# Questions for a nanobody interface on a Clostridium DUF2922 domain

The target is a DUF2922 domain-containing protein from Clostridium, and the binder is a nanobody; both are numbered sequentially along the chains shown.

Target sequence: MAKDLVMTFINTKGSKSNMTVKNVKDNLTTEQISNVMDLIVGKNIFETKQGDFISKSGAVLVETTKTKYNIEN

Starting nanobody, the first template: QVQLVESGGGLVQSGDSLRLSCTASGRTSNIVLMGWYRQAPGKRRELVADITKKGRIDYADSVKGRFTISRDNTKDTVYLQMNSLKPEDTAVYYCNALDLGEITIYWGKGTQVTVSS

Co-folded model of the target and the binder:
Amino acid sequence: MAKDLVMTFINTKGSKSNMTVKNVKDNLTTEQISNVMDLIVGKNIFETKQGDFISKSGAVLVETTKTKYNIEN
Amino acid sequence: QVQLVESGGGLVQSGDSLRLSCTASGRTSNIVLMGWYRQAPGKRRELVADITKKGRIDYADSVKGRFTISRDNTKDTVYLQMNSLKPEDTAVYYCNALDLGEITIYWGKGTQVTVSS
């Protein structure tokens, strides 16, 4: 089961940009994520084609489950 | 997990220089920002300088022109060259790092810098 954190930011063009961290651990808190997002915005850590991130917009944890079906030839 | 170890602090006279270093160890590949903060007795911890993985640098106004931050990505080490030190620079200096792999900010234990007049 893969758990990915998708952080959403507003860029200088006023549109939303996502940044995904794959395979995050359980038990991330809102405070941890918010503090990290504040640093990402405040220090302009990432540059996109749509400009810098100017504010945080949201974060979601995406869980993916794969079920394997054994198909015989 | 990341560990940060500072070194290079000490007691010096006004006008002297010191060079601080901070080495990150552990799972460091997702560290995107490293920096230095300082805290004097009775004051809040304040940013001194930081540097992103891409090399973008920020300085506190009080240290511009006197301090220089640099990063050696091959050694996971950040340096703070502190020139023209003043008694006002007396503080504990802390290294920190933003690690996207753990979605966390790591801090070192700090190193004391004391500048006598």

The structures are computed, and every effect reported here rests on how a structure prediction model scores the interface, not on a measurement.

## D50→P + L98→Y

What happens if D50 in CDR2 becomes proline while L98 in CDR3 becomes tyrosine?

Prediction: computed binding goes down by a large margin, and the template stays. In the template, D50 forms a salt bridge with target K43, and L98 packs against target V36 and L39. The model finds no dependable placement for the variant, so its new contacts cannot be read. Proline carries no charge to offer K43, which may be part of the cost, but the two changes are not separated.

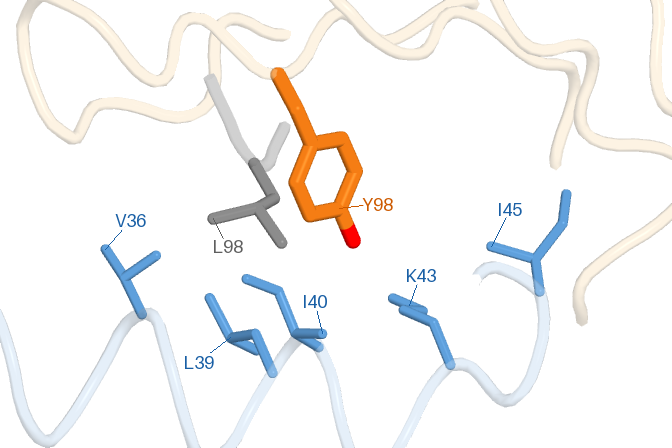
Close-up of L98→Y, with the old side chain in gray, the new one in orange and target residues V36, L39, I40, K43 and I45 in blue. Each close-up shows one of several predicted models, with close polar atoms joined by dashes; the text goes by what most predictions agree on, which may be fewer bonds.

## R56→Y + L98→A

Can tyrosine replace R56 in CDR2 while L98 in CDR3 shrinks to alanine?

Prediction: predicted affinity decreases, so the template is kept. R56 hydrogen-bonds to the backbone of target K43 and lies against K43 and N44; Y56 hydrogen-bonds to target E47 instead. L98 loses its packing on V36, and A98 only grazes L39. T104 gains a hydrogen bond to target K25, which does not rescue the variant. Alanine's small side chain probably leaves greasy surface uncovered, though the share of each change is unknown.

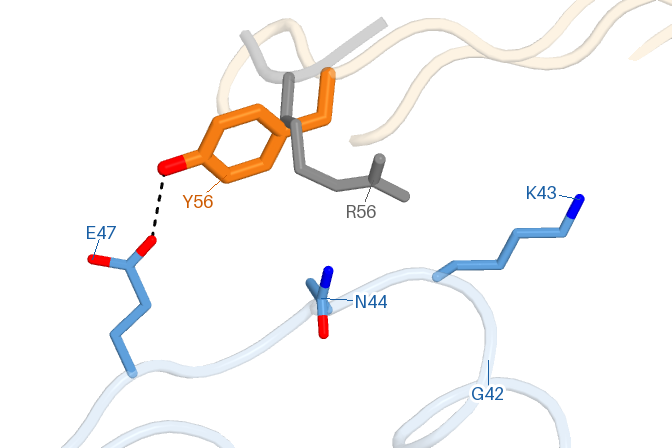
Close-up of R56→Y beside target residues G42, K43, N44 and E47.

## L33→T

L33 sits in CDR1. Does a smaller, more polar threonine serve there?

Prediction: this change is strongly disfavored by the calculation, and the template does not move. L33 packs on target L39 and on K43. With T33 the model no longer settles on a trustworthy pose. Since this change is made alone, the loss belongs to it; the likely reason is that threonine offers less hydrophobic surface than leucine.

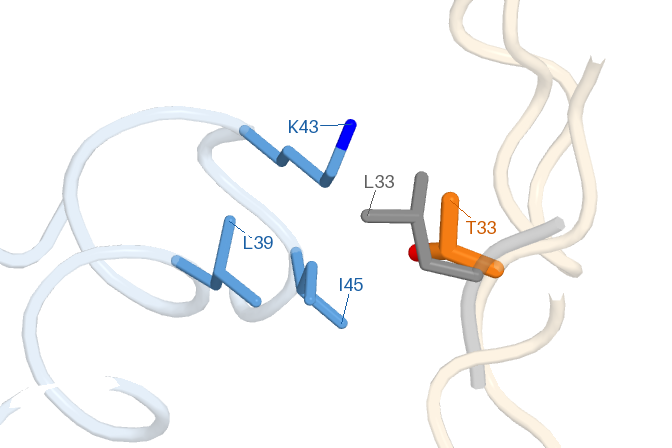
Close-up of L33→T with target residues L39, K43 and I45.

## D50→F + T52→Y

What if CDR2 receives two aromatic rings at once, phenylalanine for D50 and tyrosine for T52?

Prediction: down goes computed binding, and steeply; the template remains. D50 gives up its salt bridge with target K43, while T52 had made only slight contact with K43 and I45. Neither new side chain is placed with confidence. An uncharged ring cannot replace the acid's attraction to a lysine, a plausible part of the problem, but the effect of Y52 is not isolated.

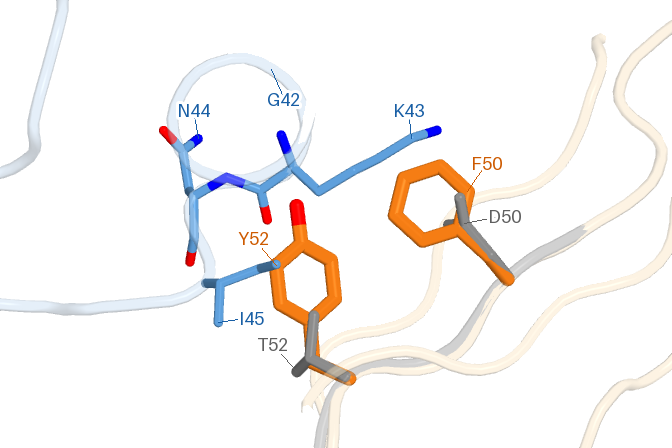
Close-up of T52→Y and D50→F, with the variant laid onto the template's pose, near target residues G42, K43, N44 and I45.

## D50→Y

And if D50 alone changes, to a tyrosine that at least keeps a polar hydroxyl?

Prediction: predicted affinity decreases sharply, leaving the template as it was. The template's D50 both packs on target K43 and pairs with its charge; Y50 has no reliable modelled position. Here nothing else changes, so the loss can be assigned to this position. The simplest inference is that K43 wants a negative charge opposite it, which tyrosine lacks.

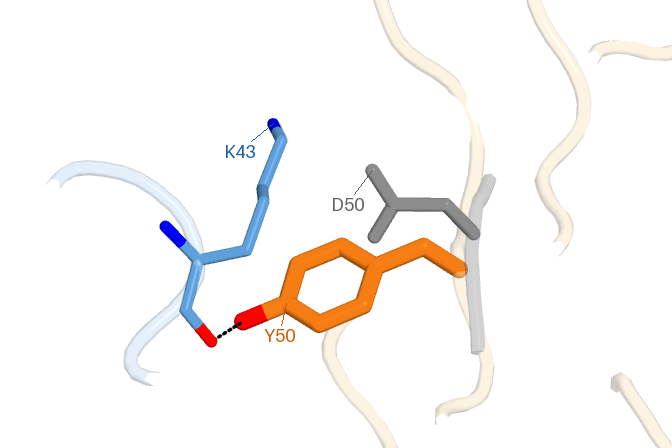
Close-up of D50→Y facing target residue K43.

## L33→V + E102→D

Both changes look gentle: L33 in CDR1 loses a little bulk, and E102 in CDR3 becomes a shorter acid. Does the interface tolerate them?

Prediction: the pair is heavily disfavored by the calculation, and the template holds. L33 had packed on target L39 and K43, and E102 had formed a salt bridge with target K25. Neither contact can be traced in the variant, because its pose is uncertain. Valine's smaller hydrophobic surface may matter, but D102 could contribute too.

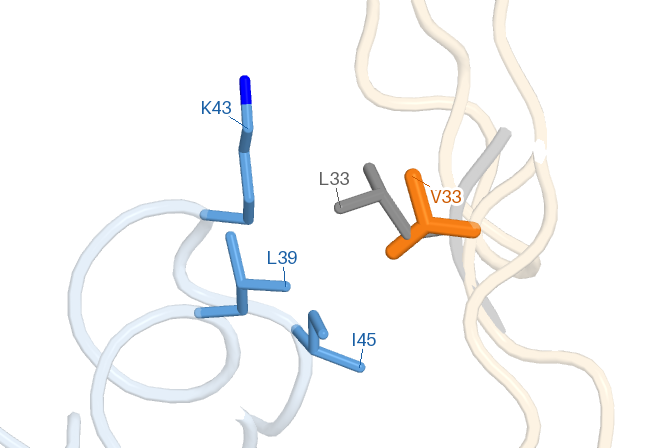
Close-up of L33→V with target residues L39, K43 and I45.

## L98→M + I103→Y

How does CDR3 fare when L98 becomes methionine and I103 becomes tyrosine?

Prediction: a large drop in computed binding, so the template carries on. L98 covers target V36 and L39, while I103 is buried among L5, V21, L28, I33 and V36. The model gives no firm placement for either replacement. Tyrosine is bulkier and more polar than isoleucine, so it may suit that wholly hydrophobic neighborhood poorly; the part played by M98 stays open.

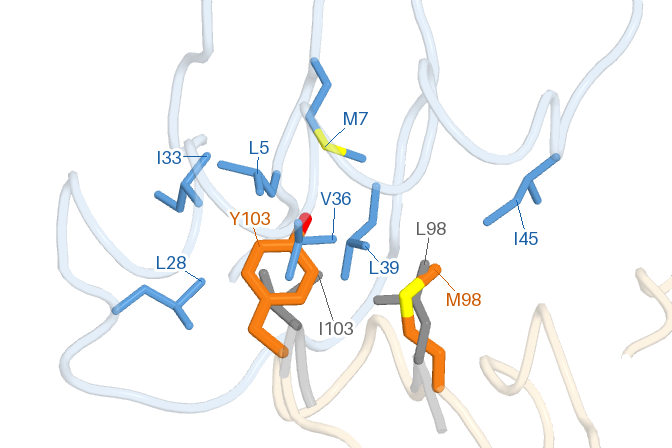
Close-up of I103→Y and L98→M with target residues L5, M7, L28, I33, V36, L39 and I45.

## T52→N + E102→R

What follows when T52 in CDR2 becomes asparagine and E102 in CDR3 swaps its negative charge for a positive one?

Prediction: computed binding stays about level, so the template is not replaced. N52 gains hydrogen bonds to the backbone of target K43 and N44, where T52 had made only light contact. R102 loses the salt bridge with target K25 and merely brushes K25 and L28. Elsewhere, L100 adds packing on V21 and T104 hydrogen-bonds to K25. Gains and losses may offset each other, though the pair cannot prove it.

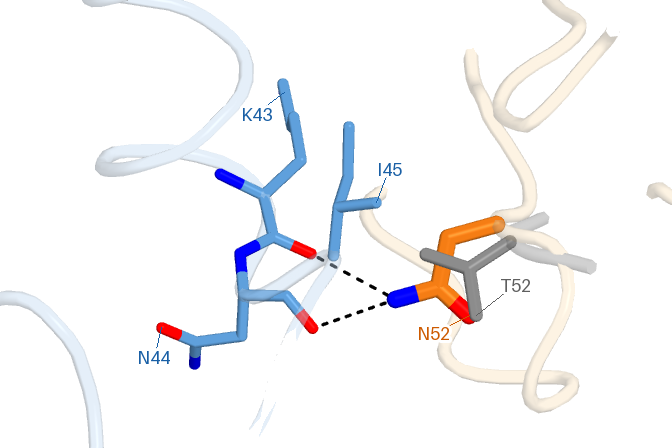
Close-up of T52→N with target residues K43, N44 and I45.

## T104→Y

T104 lies in CDR3. Does a much larger, aromatic side chain find anything new there?

Prediction: predicted affinity barely shifts, and the template stands. T104 has only marginal contact with target Q32 and V36, and Y104 has the same. The unchanged contacts fit the unchanged result: the added ring seems to gain no real hold on the target.

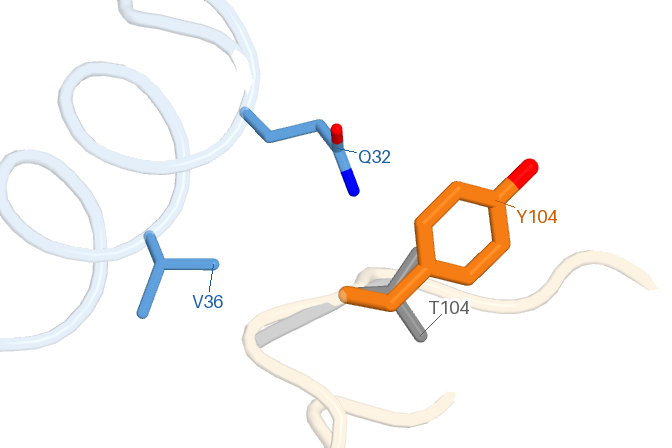
Close-up of T104→Y with target residues Q32 and V36.

## L33→N + L100→G

What if two leucines go at once, L33 in CDR1 to asparagine and L100 in CDR3 to glycine?

Prediction: strongly disfavored by the calculation; the template is unchanged. L33 had packed on target L39 and K43, and L100 on M19, I40 and F46. The variant has no confident arrangement to compare. Together the changes strip away much hydrophobic side chain, which probably hurts, but the damage cannot be divided between them.

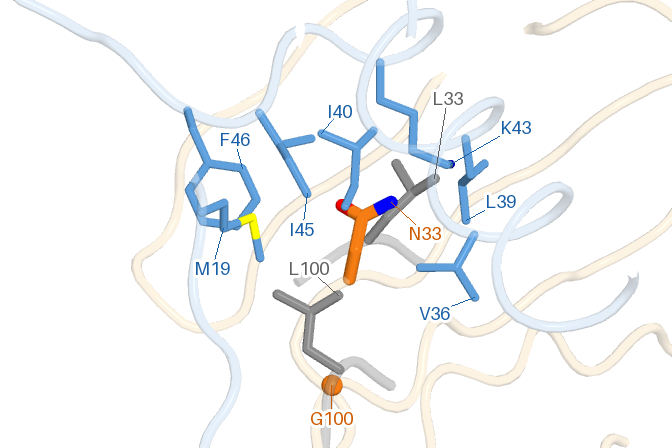
Close-up of L100→G and L33→N with target residues M19, V36, L39, I40, K43, I45 and F46.

## L98→I + E102→R

Isoleucine has the same number of carbons as leucine. Can it stand in for L98 in CDR3 while E102 becomes arginine?

Prediction: computed binding goes down, and the template is retained. I98 still packs on target L39 but loses V36. R102 gives up the salt bridge with K25, keeping only faint contact with K25 and L28. The different branching of isoleucine may reduce its coverage, yet putting a positive charge near K25 could also cost something.

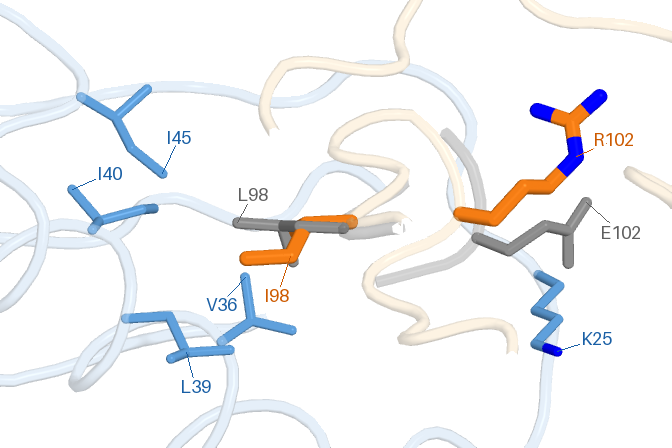
Close-up of L98→I and E102→R with target residues K25, V36, L39, I40 and I45.

## K53→I + K54→R

Two neighboring lysines in CDR2 change, K53 to isoleucine and K54 to arginine. What does the model make of that?

Prediction: predicted affinity increases, and this variant becomes the new template. K54 had only skimmed target I45; R54 packs on it and forms a salt bridge with target E47. Position 53 has no steady target contact before or after. Opposite charges plausibly explain the value of R54, but the contacts do not show what I53 adds, so the credit remains shared.

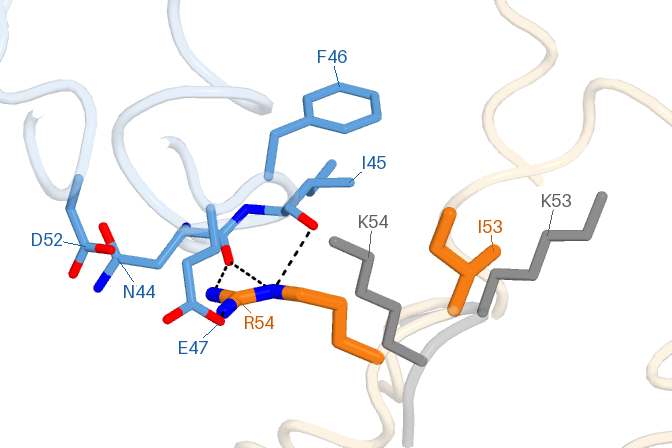
Close-up of K54→R and K53→I with target residues N44, I45, F46, E47 and D52.

## L33→A + G101→S

On the new template, L33 in CDR1 is cut to alanine and G101 in CDR3 gains a small polar side chain. Is there room for either?

Prediction: computed binding falls a long way, and the template keeps its place. L33 packs on target K43 here, and G101 lightly touches V21. Neither replacement has a dependable pose. Alanine's loss of hydrophobic bulk is a reasonable suspect; S101 is not tested separately.

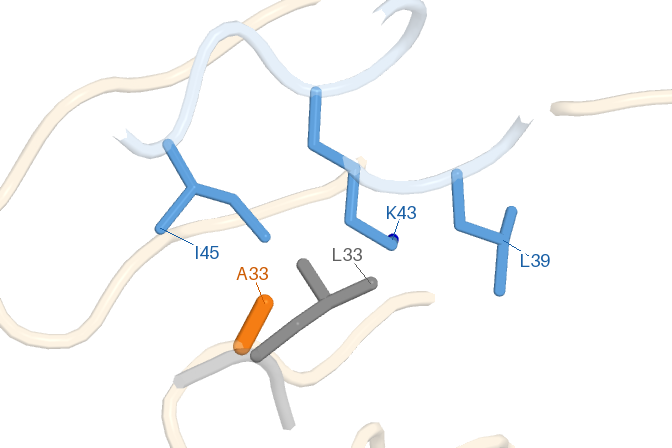
Close-up of L33→A with target residues L39, K43 and I45.

## L98→V + L100→P

Can CDR3 trade L98 for valine and L100 for proline?

Prediction: the calculation disfavors this pair by a wide margin, and the template persists. V98 keeps target L39 but loses V36; P100 keeps M19 but loses F46. Both replacements are smaller than leucine, which fits the reduced packing, although the size of each contribution is unknown.

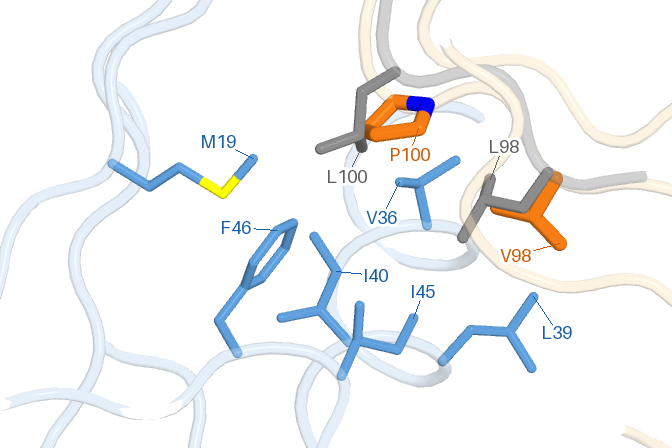
Close-up of L100→P and L98→V with target residues M19, V36, L39, I40, I45 and F46.

## L100→F

Instead of shrinking, L100 in CDR3 now grows into phenylalanine. Does the target have space for the ring?

Prediction: up goes computed binding, and the variant takes over as the template. L100 packs on target M19 and F46; F100 reaches M7, M19, V21, I40 and F46. L33 also gains packing on I45, and T104 a hydrogen bond to K25. With no other change made, the benefit belongs to F100, probably because its larger hydrophobic surface covers more of this greasy patch.

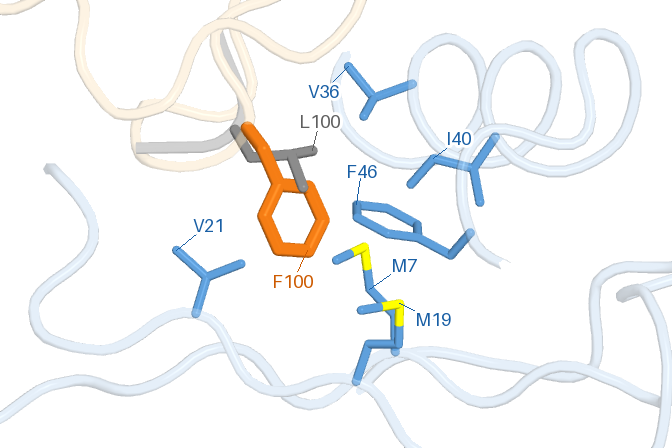
Close-up of L100→F with target residues M7, M19, V21, V36, I40 and F46.

## D58→S + F100→L

What if D58 in CDR2 becomes serine while position 100 returns to leucine?

Prediction: predicted affinity decreases, so the template with F100 stays. D58 loses its salt bridge with target K43, and S58 scarcely reaches that lysine. L100 retains M19 and F46 but drops M7, V21 and I40. The smaller side chain at 100 accounts for some of the loss, judging from the previous comparison; the cost of S58 is less certain.

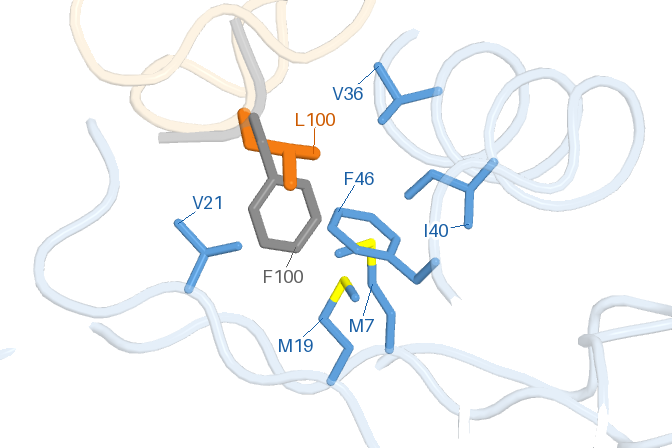
Close-up of F100→L with target residues M7, M19, V21, V36, I40 and F46.

## R54→Y + D58→E

Within CDR2, R54 becomes tyrosine and D58 becomes the longer acid, glutamate. Which contacts survive?

Prediction: this pair is disfavored by the calculation, and the template is kept. E58 preserves the salt bridge with target K43. Y54 packs on I45 and F46 but loses the light contact with E47. T52 gains packing on I45, while L33 loses L39. Removing a positive charge near E47 may hurt, though E58 is not cleared of blame.

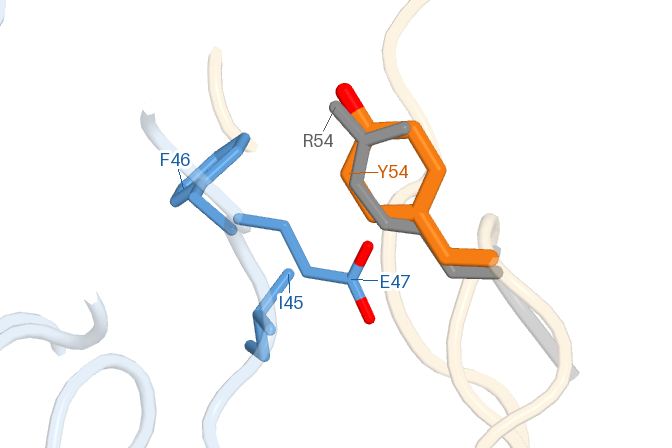
Close-up of R54→Y with target residues I45, F46 and E47.

## F100→L + T104→G

How does CDR3 respond if F100 again becomes leucine and T104 loses its side chain altogether?

Prediction: computed binding drops, and the template remains in force. L100 gives up M7, V21 and I40, and G104 loses the hydrogen bond to target K25. I103 and I105 pick up extra packing, on V24 and on N35 and V36 respectively, but L33 loses I45. The smaller residue at 100 is a likely contributor; the effect of G104 is unresolved.

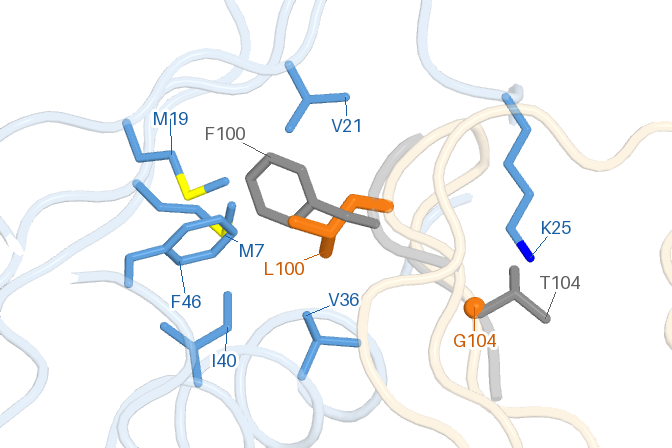
Close-up of F100→L and T104→G with target residues M7, M19, V21, K25, V36, I40 and F46.

## T52→N + G101→Q

T52 in CDR2 becomes asparagine, and G101 in CDR3 gains the long polar side chain of glutamine. What do they find?

Prediction: the pair is favored by the calculation and becomes the template. N52 hydrogen-bonds to the backbone of target K43 and N44 and packs on I45. Q101 hydrogen-bonds to the backbone of K22 and N23, where G101 had only a slight touch on V21. I53 now packs on I45, and R54 forms a salt bridge with D52. Both new polar side chains can hydrogen-bond, a likely source of the gain, but their shares are not separated.

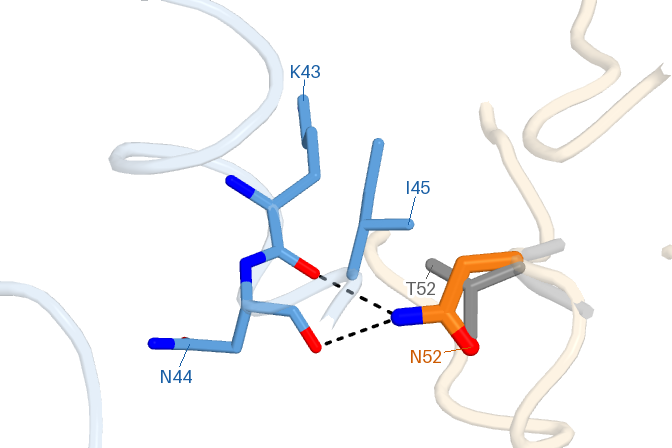
Close-up of T52→N with target residues K43, N44 and I45.

## The final design

The last variant is the best overall. It carries T52→N, K53→I, K54→R, L100→F and G101→Q, and its predicted affinity is far above that of the starting design.

Final nanobody: QVQLVESGGGLVQSGDSLRLSCTASGRTSNIVLMGWYRQAPGKRRELVADINIRGRIDYADSVKGRFTISRDNTKDTVYLQMNSLKPEDTAVYYCNALDFQEITIYWGKGTQVTVSS

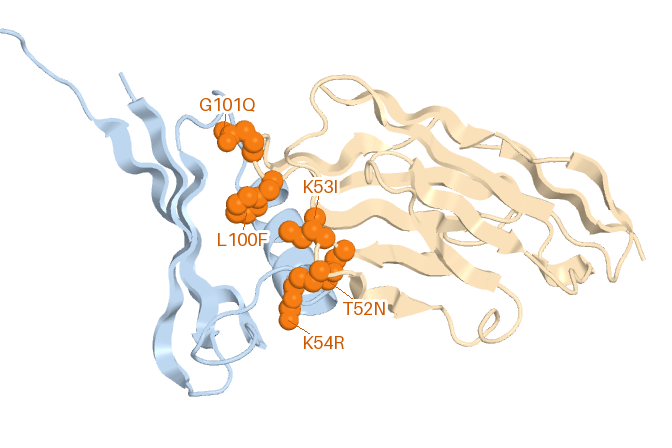
The whole final complex, with the target in pale blue, the binder in pale orange and the side chains that differ from the start as orange spheres.

## What this target wants from a binder

The predictions favor a hydrophobic core ringed by matched charges and hydrogen bonds. In CDR3, position 100 wants a large hydrophobic side chain against target M7, M19, V21, I40 and F46: phenylalanine beats leucine in a clean comparison. Leucine at 98 and isoleucine at 103 are the safest choices for the patch around V36, though their replacements were tested only in pairs. In CDR1, L33 deserves protection: threonine alone is very costly, and valine, asparagine and alanine all appear in poorly ranked pairs.

Target K43 calls for acid. D50 should stay, since tyrosine alone brings a large predicted loss. D58 also pairs with K43, but its own importance is less certain. Across the interface, target E47 and D52 suit a positive charge such as R54, and R56 also pairs with D52 in the final model.

Polar side chains look useful where they meet the target's backbone: N52 at K43 and N44, Q101 at K22 and N23. N52 came with a gain in one pair and no change in another, so its benefit is tentative. T104 tolerates tyrosine without gain, and the need for E102 remains unsettled.

What the predictions advise against is removing the acid at 50, trimming the hydrophobic residue at 33 or 100, or assuming that a similar greasy residue will do at 98.